Side-chain substitutions in a nanobody against an SH3 domain-containing protein

The target is an SH3 domain-containing protein from Endozoicomonas: MKTVKVLEDYQASFPDPVTFNEGDNLTLGKSDEEFPGWIWVTVSSGKEGWAPLPLIRRLSQKQGTAIEDYTARELNIKAGEELKILRELNAWAWVENRVKESGWVPVSKLDQTSDTSFG

The starting nanobody, numbered sequentially along its chain, is: EVQLLESGGGLVQPGGSLRLSCAASGFTIEDGFMSWVRQAPGKGPEWVSGISITSDKTYYADSVKGRFTISRDNSKNTLYLQMNSLRAEDTAVYYCAKATPPAFSGDLGYRGQGTLVTVSS

Predicted structure:
């Protein structure tokens, strides 16, 4: 479990991120060629977006089930804020702030050398 | 080398129309999500519209719904934004963008130099 400081502000811009729960059926698209740990998914409501491959049990080329809850929600962050990193995938980290809000943030906005896991 | 080149901006009166183009080179627009983002003078970037290359579904910020239409032409490796009923608040530099997953906006991926749209009477 790693706690880091934010180097630069980041503000999420897309208002309707894809979300699924453990056990949900997912329609699968292609993995991103540049960032292969991400795969395109469509949930039953028709919402679509990128999801981490490790969260998906693939059943066929185009079908899978969710291994755990997920949202593509991004988190707004401000420089100097402390965040707990729970997961990293390529250029993004799933983080949690002091008030237990969580979301994806760009790794490039985080000071990985400021690890405060002792505090 | 990966490049995005926006064009089609200019000066237009309120109520007018413009069509922006974004030519991609160094990669093919085949899968994923492509977006238009704009930045008005003195403001931060604002996501405007996007298209899922996978499903061809289109998405719009509330501020542009009903006025703007995003589209693409894979044979020309080009993304378009048709802007109708333009308003003064649409004045901005417009960028097309390829974001890193999971993002759609492109603040952290590739975008070009932008094309200026000025809406003024």
């Amino acid at each position: 479990m790693k706690t880091v400081k934010v180097l630069e502000d980041y503000q999420a811009s897309f208002p309707d991120p894809v979300t699924f729960n453990e056990g949900d059926n997912l329609t699968l698209g292609k993995s991103d060629e540049e960032f292969p740990g991400w795969i395109w998914v469509t949930v039953s409501s028709g919402k679509e977006g990128w999801a981490p491959l490790p969260l998906i049990r693939r059943l066929s080329q185009k079908q899978g089930t969710a291994i755990e809850d997920y949202t593509a929600r991004e988190l707004n962050i401000k420089a100097g804020e402390e965040l707990k990193i729970l997961r990293e995938l390529n250029a993004w980290a799933w983080v949690e702030n002091r008030v237990k809000e969580s979301g994806w943030v760009p790794v490039s906005k985080l000071d990985q050398t400021s690890d405060t896991s002792f505090g | 080398e990966v490049q995005l080149l926006e064009s089609g901006g200019g000066l237009v009166q309120p109520g007018g129309s413009l069509r922006l183009s974004c030519a991609a080179s160094g990669f093919t627009i085949e899968d994923g999500f492509m977006s238009w983002v704009r930045q008005a003078p003195g403001k931060g970037p604002e996501w405007v519209s996007g298209i899922s290359i996978t499903s061809d579904k289109t998405y719009y910020a509330d501020s542009v719904k009903g006025r703007f239409t995003i589209s693409r032409d894979n044979s020309k490796n080009t993304l378009y934004l048709q802007m109708n009923s333009l308003r003064a608040e649409d004045t901005a530099v417009y960028y097309c963008a390829k974001a890193t997953p999971p993002a759609f906006s492109g603040d952290l991926g590739y975008r070009g130099q932008g094309t200026l749209v000025t809406v003024s009477s």

All structures and binding effects here are computed predictions that only experiments could confirm.

What does Phe33→Tyr do in the nanobody's CDR1? The design scores level with the start, which remains the incumbent, or best design so far. The ring still rests on target Trp40 and now also meets Phe14, while hydrogen-bonding to the Glu48 backbone. Binder Tyr59 loses its hold on that glutamate, so gains and losses may cancel.

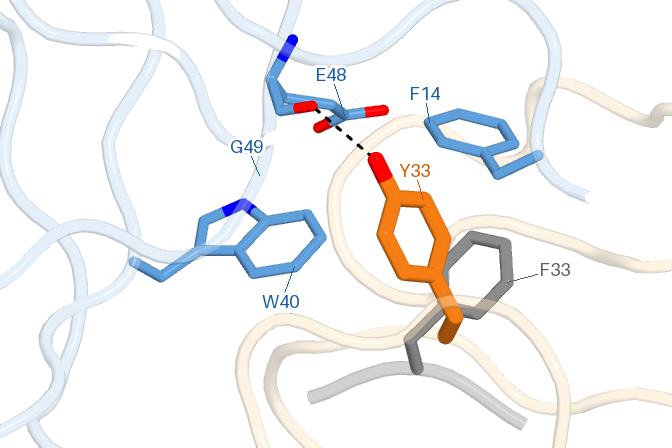
Phe33→Tyr, with the old side chain gray, the new one orange, and target Phe14, Trp40 and Glu48 blue. Only one of the repeated predictions is pictured each time, with dashes for its possible hydrogen bonds; some don't hold up in repeat predictions, and the text doesn't count them.

How does Pro101→Tyr fare in CDR3? It scores below the incumbent. Proline nestles among target Asp32, Phe35, Trp38 and Trp50, with a backbone hydrogen bond to Trp92, whereas tyrosine only grazes the tryptophans. The site appears to suit a compact, rigid ring.

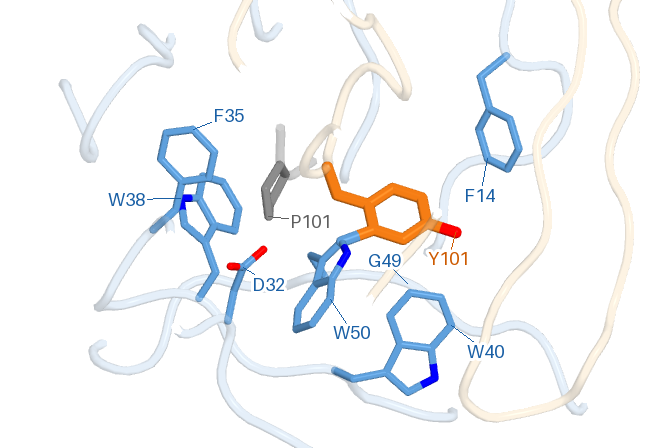
Pro101→Tyr beside target Asp32, Phe35, Trp38 and Trp50.

What about Ala103→Gln in the same loop? This design roughly ties and is set aside. Glutamine keeps alanine's contact with target Trp92 and hydrogen-bonds to Tyr10 and, through its backbone, Glu74. Binder Thr100 loses its bond to Trp92, and the added polar contacts bring no net benefit.

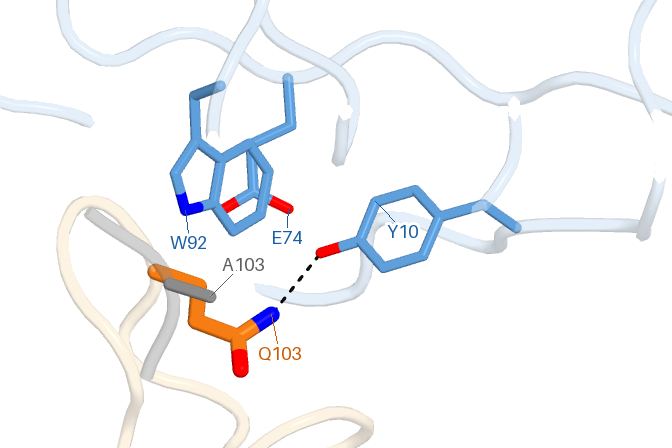
Ala103→Gln with target Tyr10, Glu74 and Trp92.

What follows from Phe33→Arg/Lys98→Gly, in CDR1 and CDR3? The pair scores far below the incumbent. Phenylalanine lay against target Trp40 and lysine formed a salt bridge with Glu34, but the new design cannot be placed reliably on the target. Either substitution, or both, could be responsible.

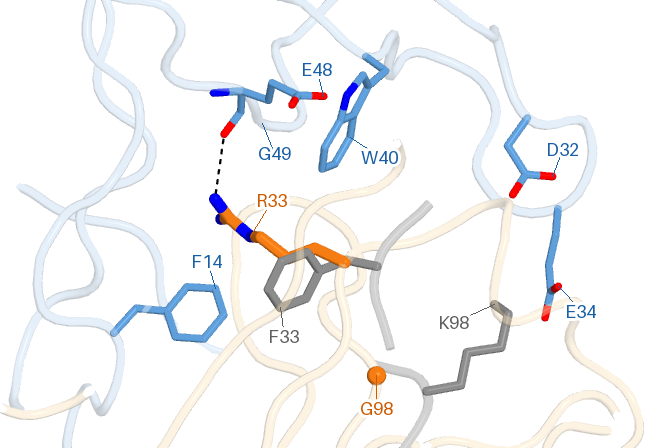
Phe33→Arg/Lys98→Gly with target Phe14, Glu34 and Trp40.

How does Ser105→Asn/Leu108→Glu in CDR3 compare? It scores above the incumbent and replaces it. Position 105 trades a hydrogen bond with target Ser13 for one with Tyr10. Glutamate retains leucine's contacts with target Trp92 and Pro106, adding a hydrogen bond to Ser108 and a salt bridge to Lys109. That charge pairing is a plausible help, though neither substitution is tested alone.

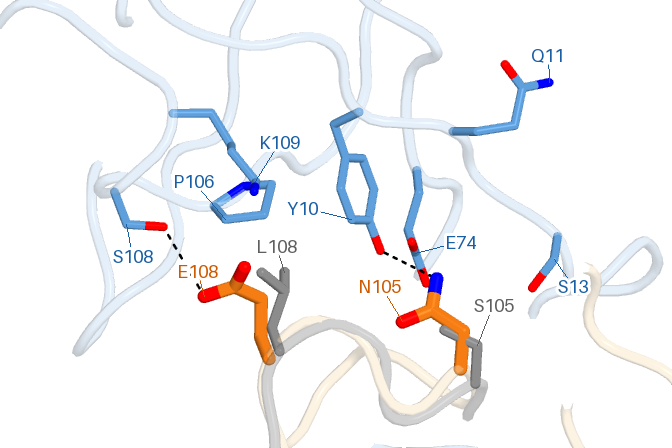
Ser105→Asn/Leu108→Glu among target Tyr10, Ser13, Pro106, Ser108 and Lys109.

Where does Pro101→Phe land on this background? Far below the incumbent. Phenylalanine reaches target Trp38 and Trp92 but gives up proline's contacts with Asp32, Phe35 and Trp50. Since tyrosine also does poorly, the likely problem is aromatic bulk or the loss of proline's backbone constraint.

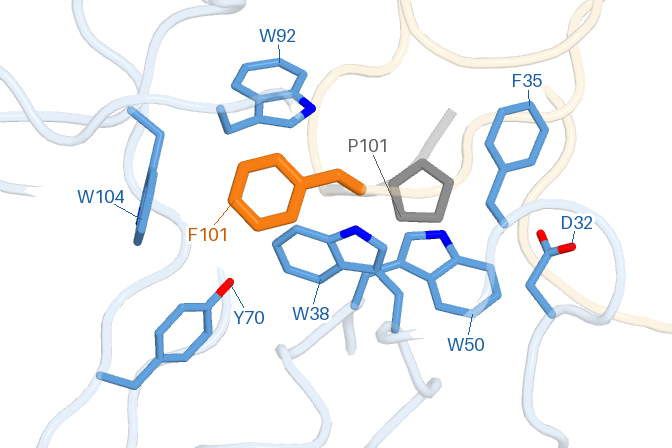
Pro101→Phe amid target Phe35, Trp38, Trp50 and Trp92.

Does Phe104→Thr in CDR3 change the result? Hardly: it scores about the same, and phenylalanine stays. The smaller threonine still touches target Phe14 but no longer reaches Trp40, suggesting that this particular contact is dispensable here.

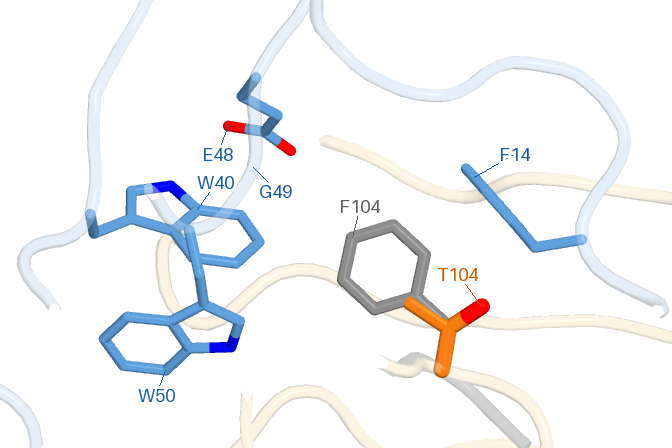
Phe104→Thr near target Phe14, Trp40 and Trp50.

And Thr100→Val, also in CDR3? It scores on a par with the incumbent, which is retained. The two similarly shaped side chains both lie against target Phe35, so threonine's hydroxyl seems to add little.

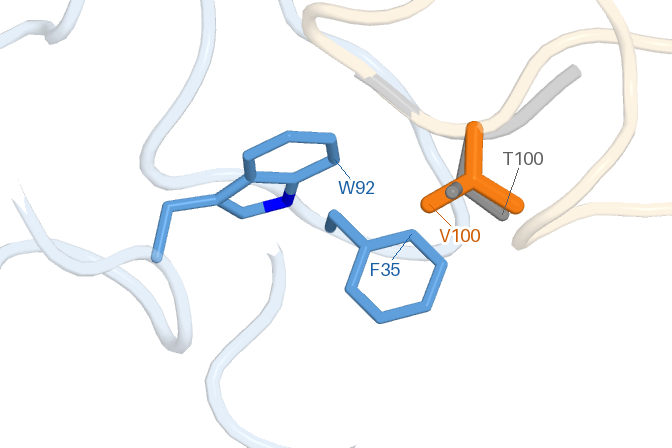
Thr100→Val next to target Phe35 and Trp92.

What is the effect of Tyr59→Phe in CDR2? The design scores below the incumbent. The ring remains on target Phe14, but without its hydroxyl it cannot hydrogen-bond to Glu48. That bond probably matters on this background.

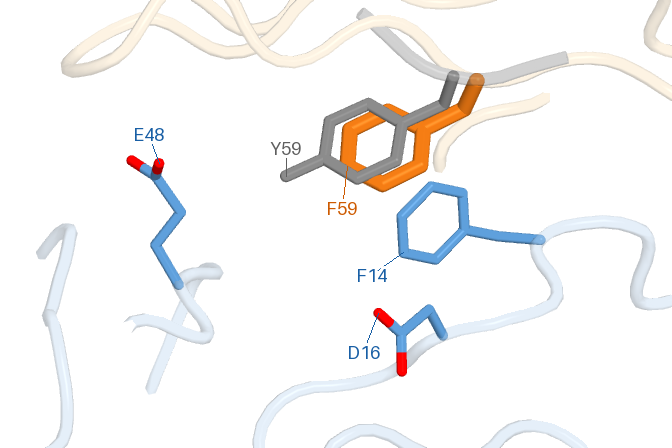
Tyr59→Phe with target Phe14, Asp16 and Glu48.

How does nearby Lys57→Ile do? It also scores lower. Lysine hydrogen-bonds to the backbone of target Gly46, while the shorter, nonpolar isoleucine finds no lasting partner. Binder Asp31 also loses its salt bridge to target Lys30, and binder Ile53 its contact with Trp40, so the cost may be spread out.

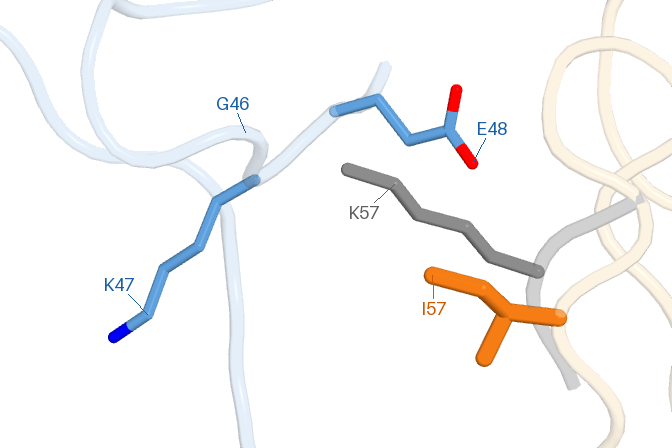
Lys57→Ile beside target Gly46, Lys47 and Glu48.

What happens with Ala103→Ser? It scores above the incumbent and is carried forward. Serine stays against target Trp92 and adds a hydrogen bond to Glu74, although binder Ile53 leaves Trp40. Glutamine also made hydrogen bonds here without a gain, so small size may count alongside polarity.

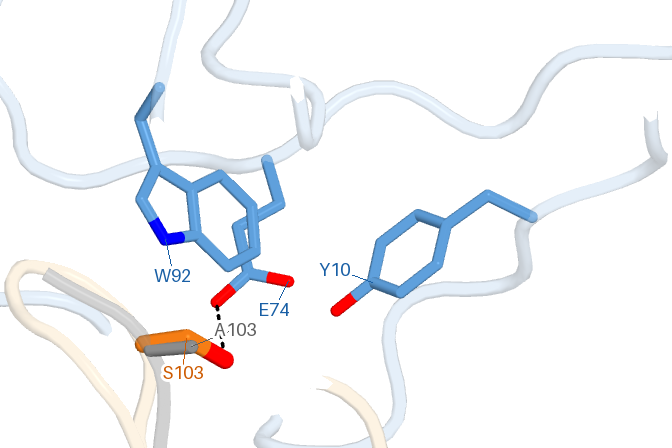
Ala103→Ser with target Tyr10, Glu74 and Trp92.

What does Ser52→Phe do in CDR2? This design scores higher and becomes the incumbent. A hydrogen bond to target Glu48 gives way to a ring lying against Phe14, Trp40 and Glu48. Binder Phe33 and Thr54 lose contact with Trp40, while binder Ala99 meets Trp50. Covering the aromatic patch apparently outweighs what is given up.

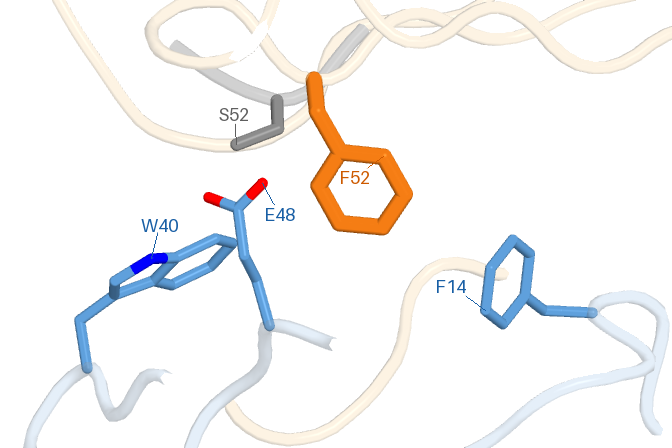
Ser52→Phe among target Phe14, Trp40 and Glu48.

How does Phe33→Tyr behave with binder Phe52 in place? It again scores level and is not kept. Either ring touches only target Phe14, and the added hydroxyl has no hydrogen-bond partner on the target.

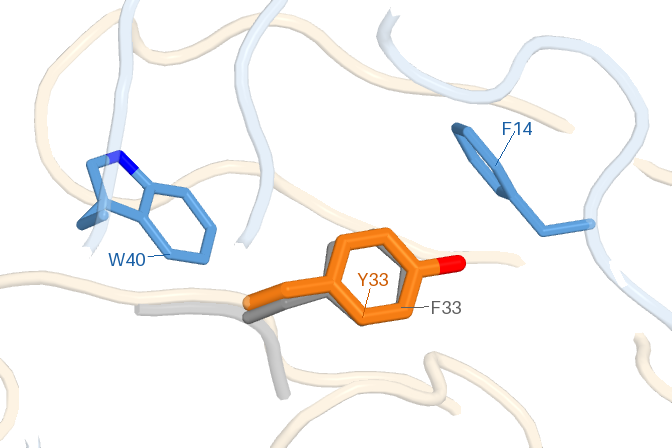
Phe33→Tyr near target Phe14 and Trp40.

What comes of Phe104→Leu? It scores below the incumbent. Phenylalanine now contacts target Trp50 as well as Phe14 and Trp40. Leucine misses Trp50, and binder Ser103 loses a hydrogen bond it now makes to target Tyr10. Threonine was tolerated when the Trp50 contact was absent, so the ring's value may depend on its surroundings.

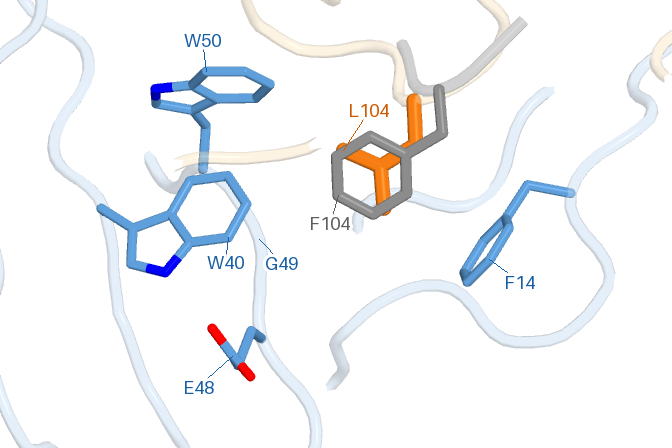
Phe104→Leu beside target Phe14, Trp40 and Trp50.

How does Phe33→Tyr/Ser103→Ala turn out? The combination scores below the incumbent. Position 33 stays on target Phe14, while alanine keeps Trp92 but forfeits the bonds to Tyr10 and Glu74. A regained salt bridge from binder Glu108 to target Lys109 does not compensate. Because Phe33→Tyr alone is neutral, removing the serine is the likely cause.

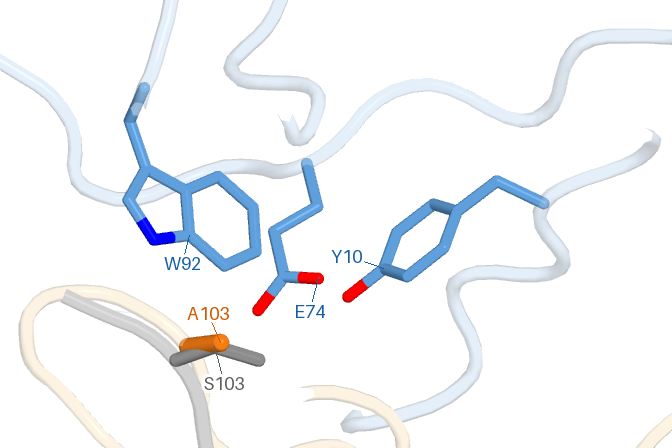
Ser103→Ala with target Tyr10, Glu74 and Trp92.

What about Ala99→His/Ser103→Gln, both in CDR3? This scores far below the incumbent. The binder shifts, histidine only brushes target Trp50 where alanine sat against it, and glutamine skims Trp92 without serine's hydrogen bonds. The larger side chains may crowd the loop, but their effects cannot be separated, and glutamine alone was tolerated earlier.

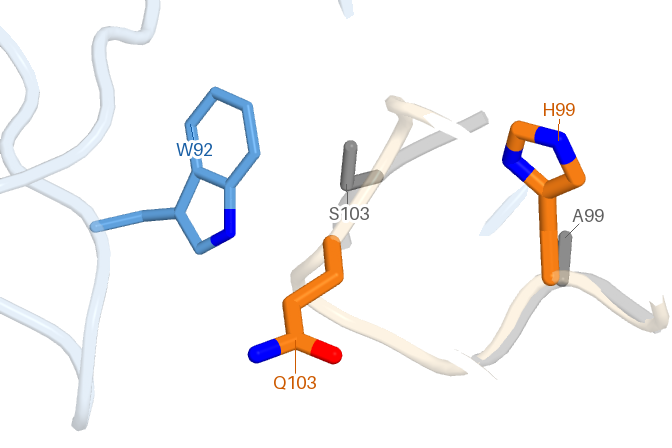
Ala99→His/Ser103→Gln near target Trp92, with the old binder laid onto the new pose.

Where does Pro102→Leu in CDR3 fall? It scores far below the incumbent. Proline sits against target Trp38 and Trp92, whereas leucine leaves both for Phe35. Binder Tyr59, Ala99 and Ser103 also lose contacts, suggesting that this proline helps position the wider interface.

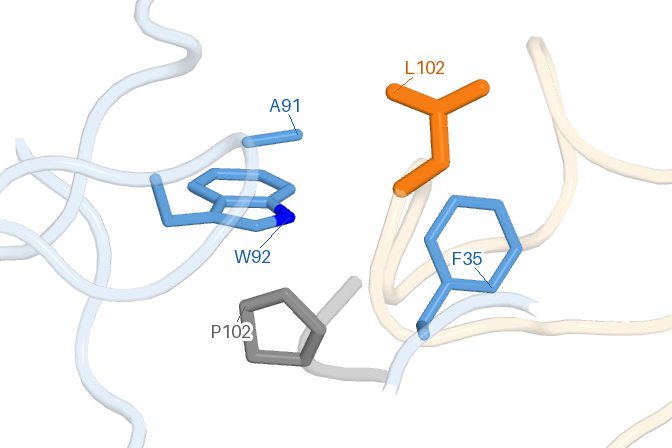
Pro102→Leu near target Phe35, Ala91 and Trp92, with the old binder laid onto the new pose.

The best design carries Ser52→Phe/Ala103→Ser/Ser105→Asn/Leu108→Glu and scores far above the start, with moderate confidence in its predicted interface. Its sequence is: EVQLLESGGGLVQPGGSLRLSCAASGFTIEDGFMSWVRQAPGKGPEWVSGIFITSDKTYYADSVKGRFTISRDNSKNTLYLQMNSLRAEDTAVYYCAKATPPSFNGDEGYRGQGTLVTVSS

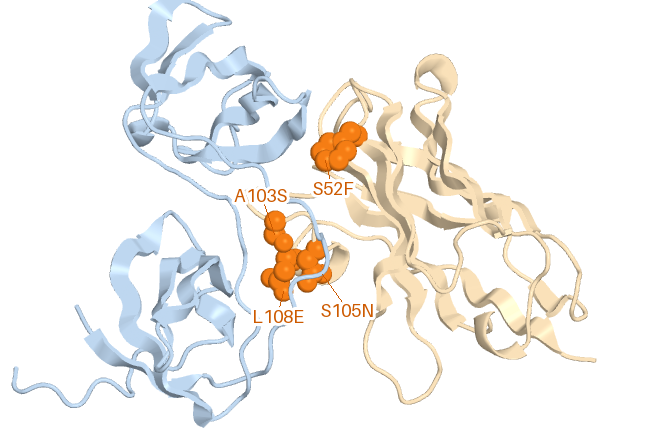
The final complex, with the target pale blue, the binder pale orange and side chains that differ from the start as orange spheres.

The predictions favor a binder that fits compact CDR3 residues against the target's aromatic surface. Binder Pro101 and Pro102 together cover target Phe35, Trp38, Trp50 and Trp92. Aromatic rings are favored at binder positions 52 and 104, over target Phe14 and Trp40.

Around this core, they favor a small hydroxyl side chain at binder position 103 for target Tyr10 and Glu74, lysine at 57 for the target's Gly46 backbone, and tyrosine over phenylalanine at 59. Binder Asn105 and Glu108 are favored as a pair, although in the final model the asparagine bonds to the backbone of target Gln11 and the salt bridge to Lys109 is absent. Binder positions 33 and 100 tolerate conservative substitutions. For predicted binding, the changes to avoid are bulky replacements for either proline, removal of the polar groups at 57, 59 or 103, and the pairs Phe33→Arg/Lys98→Gly and Ala99→His/Ser103→Gln.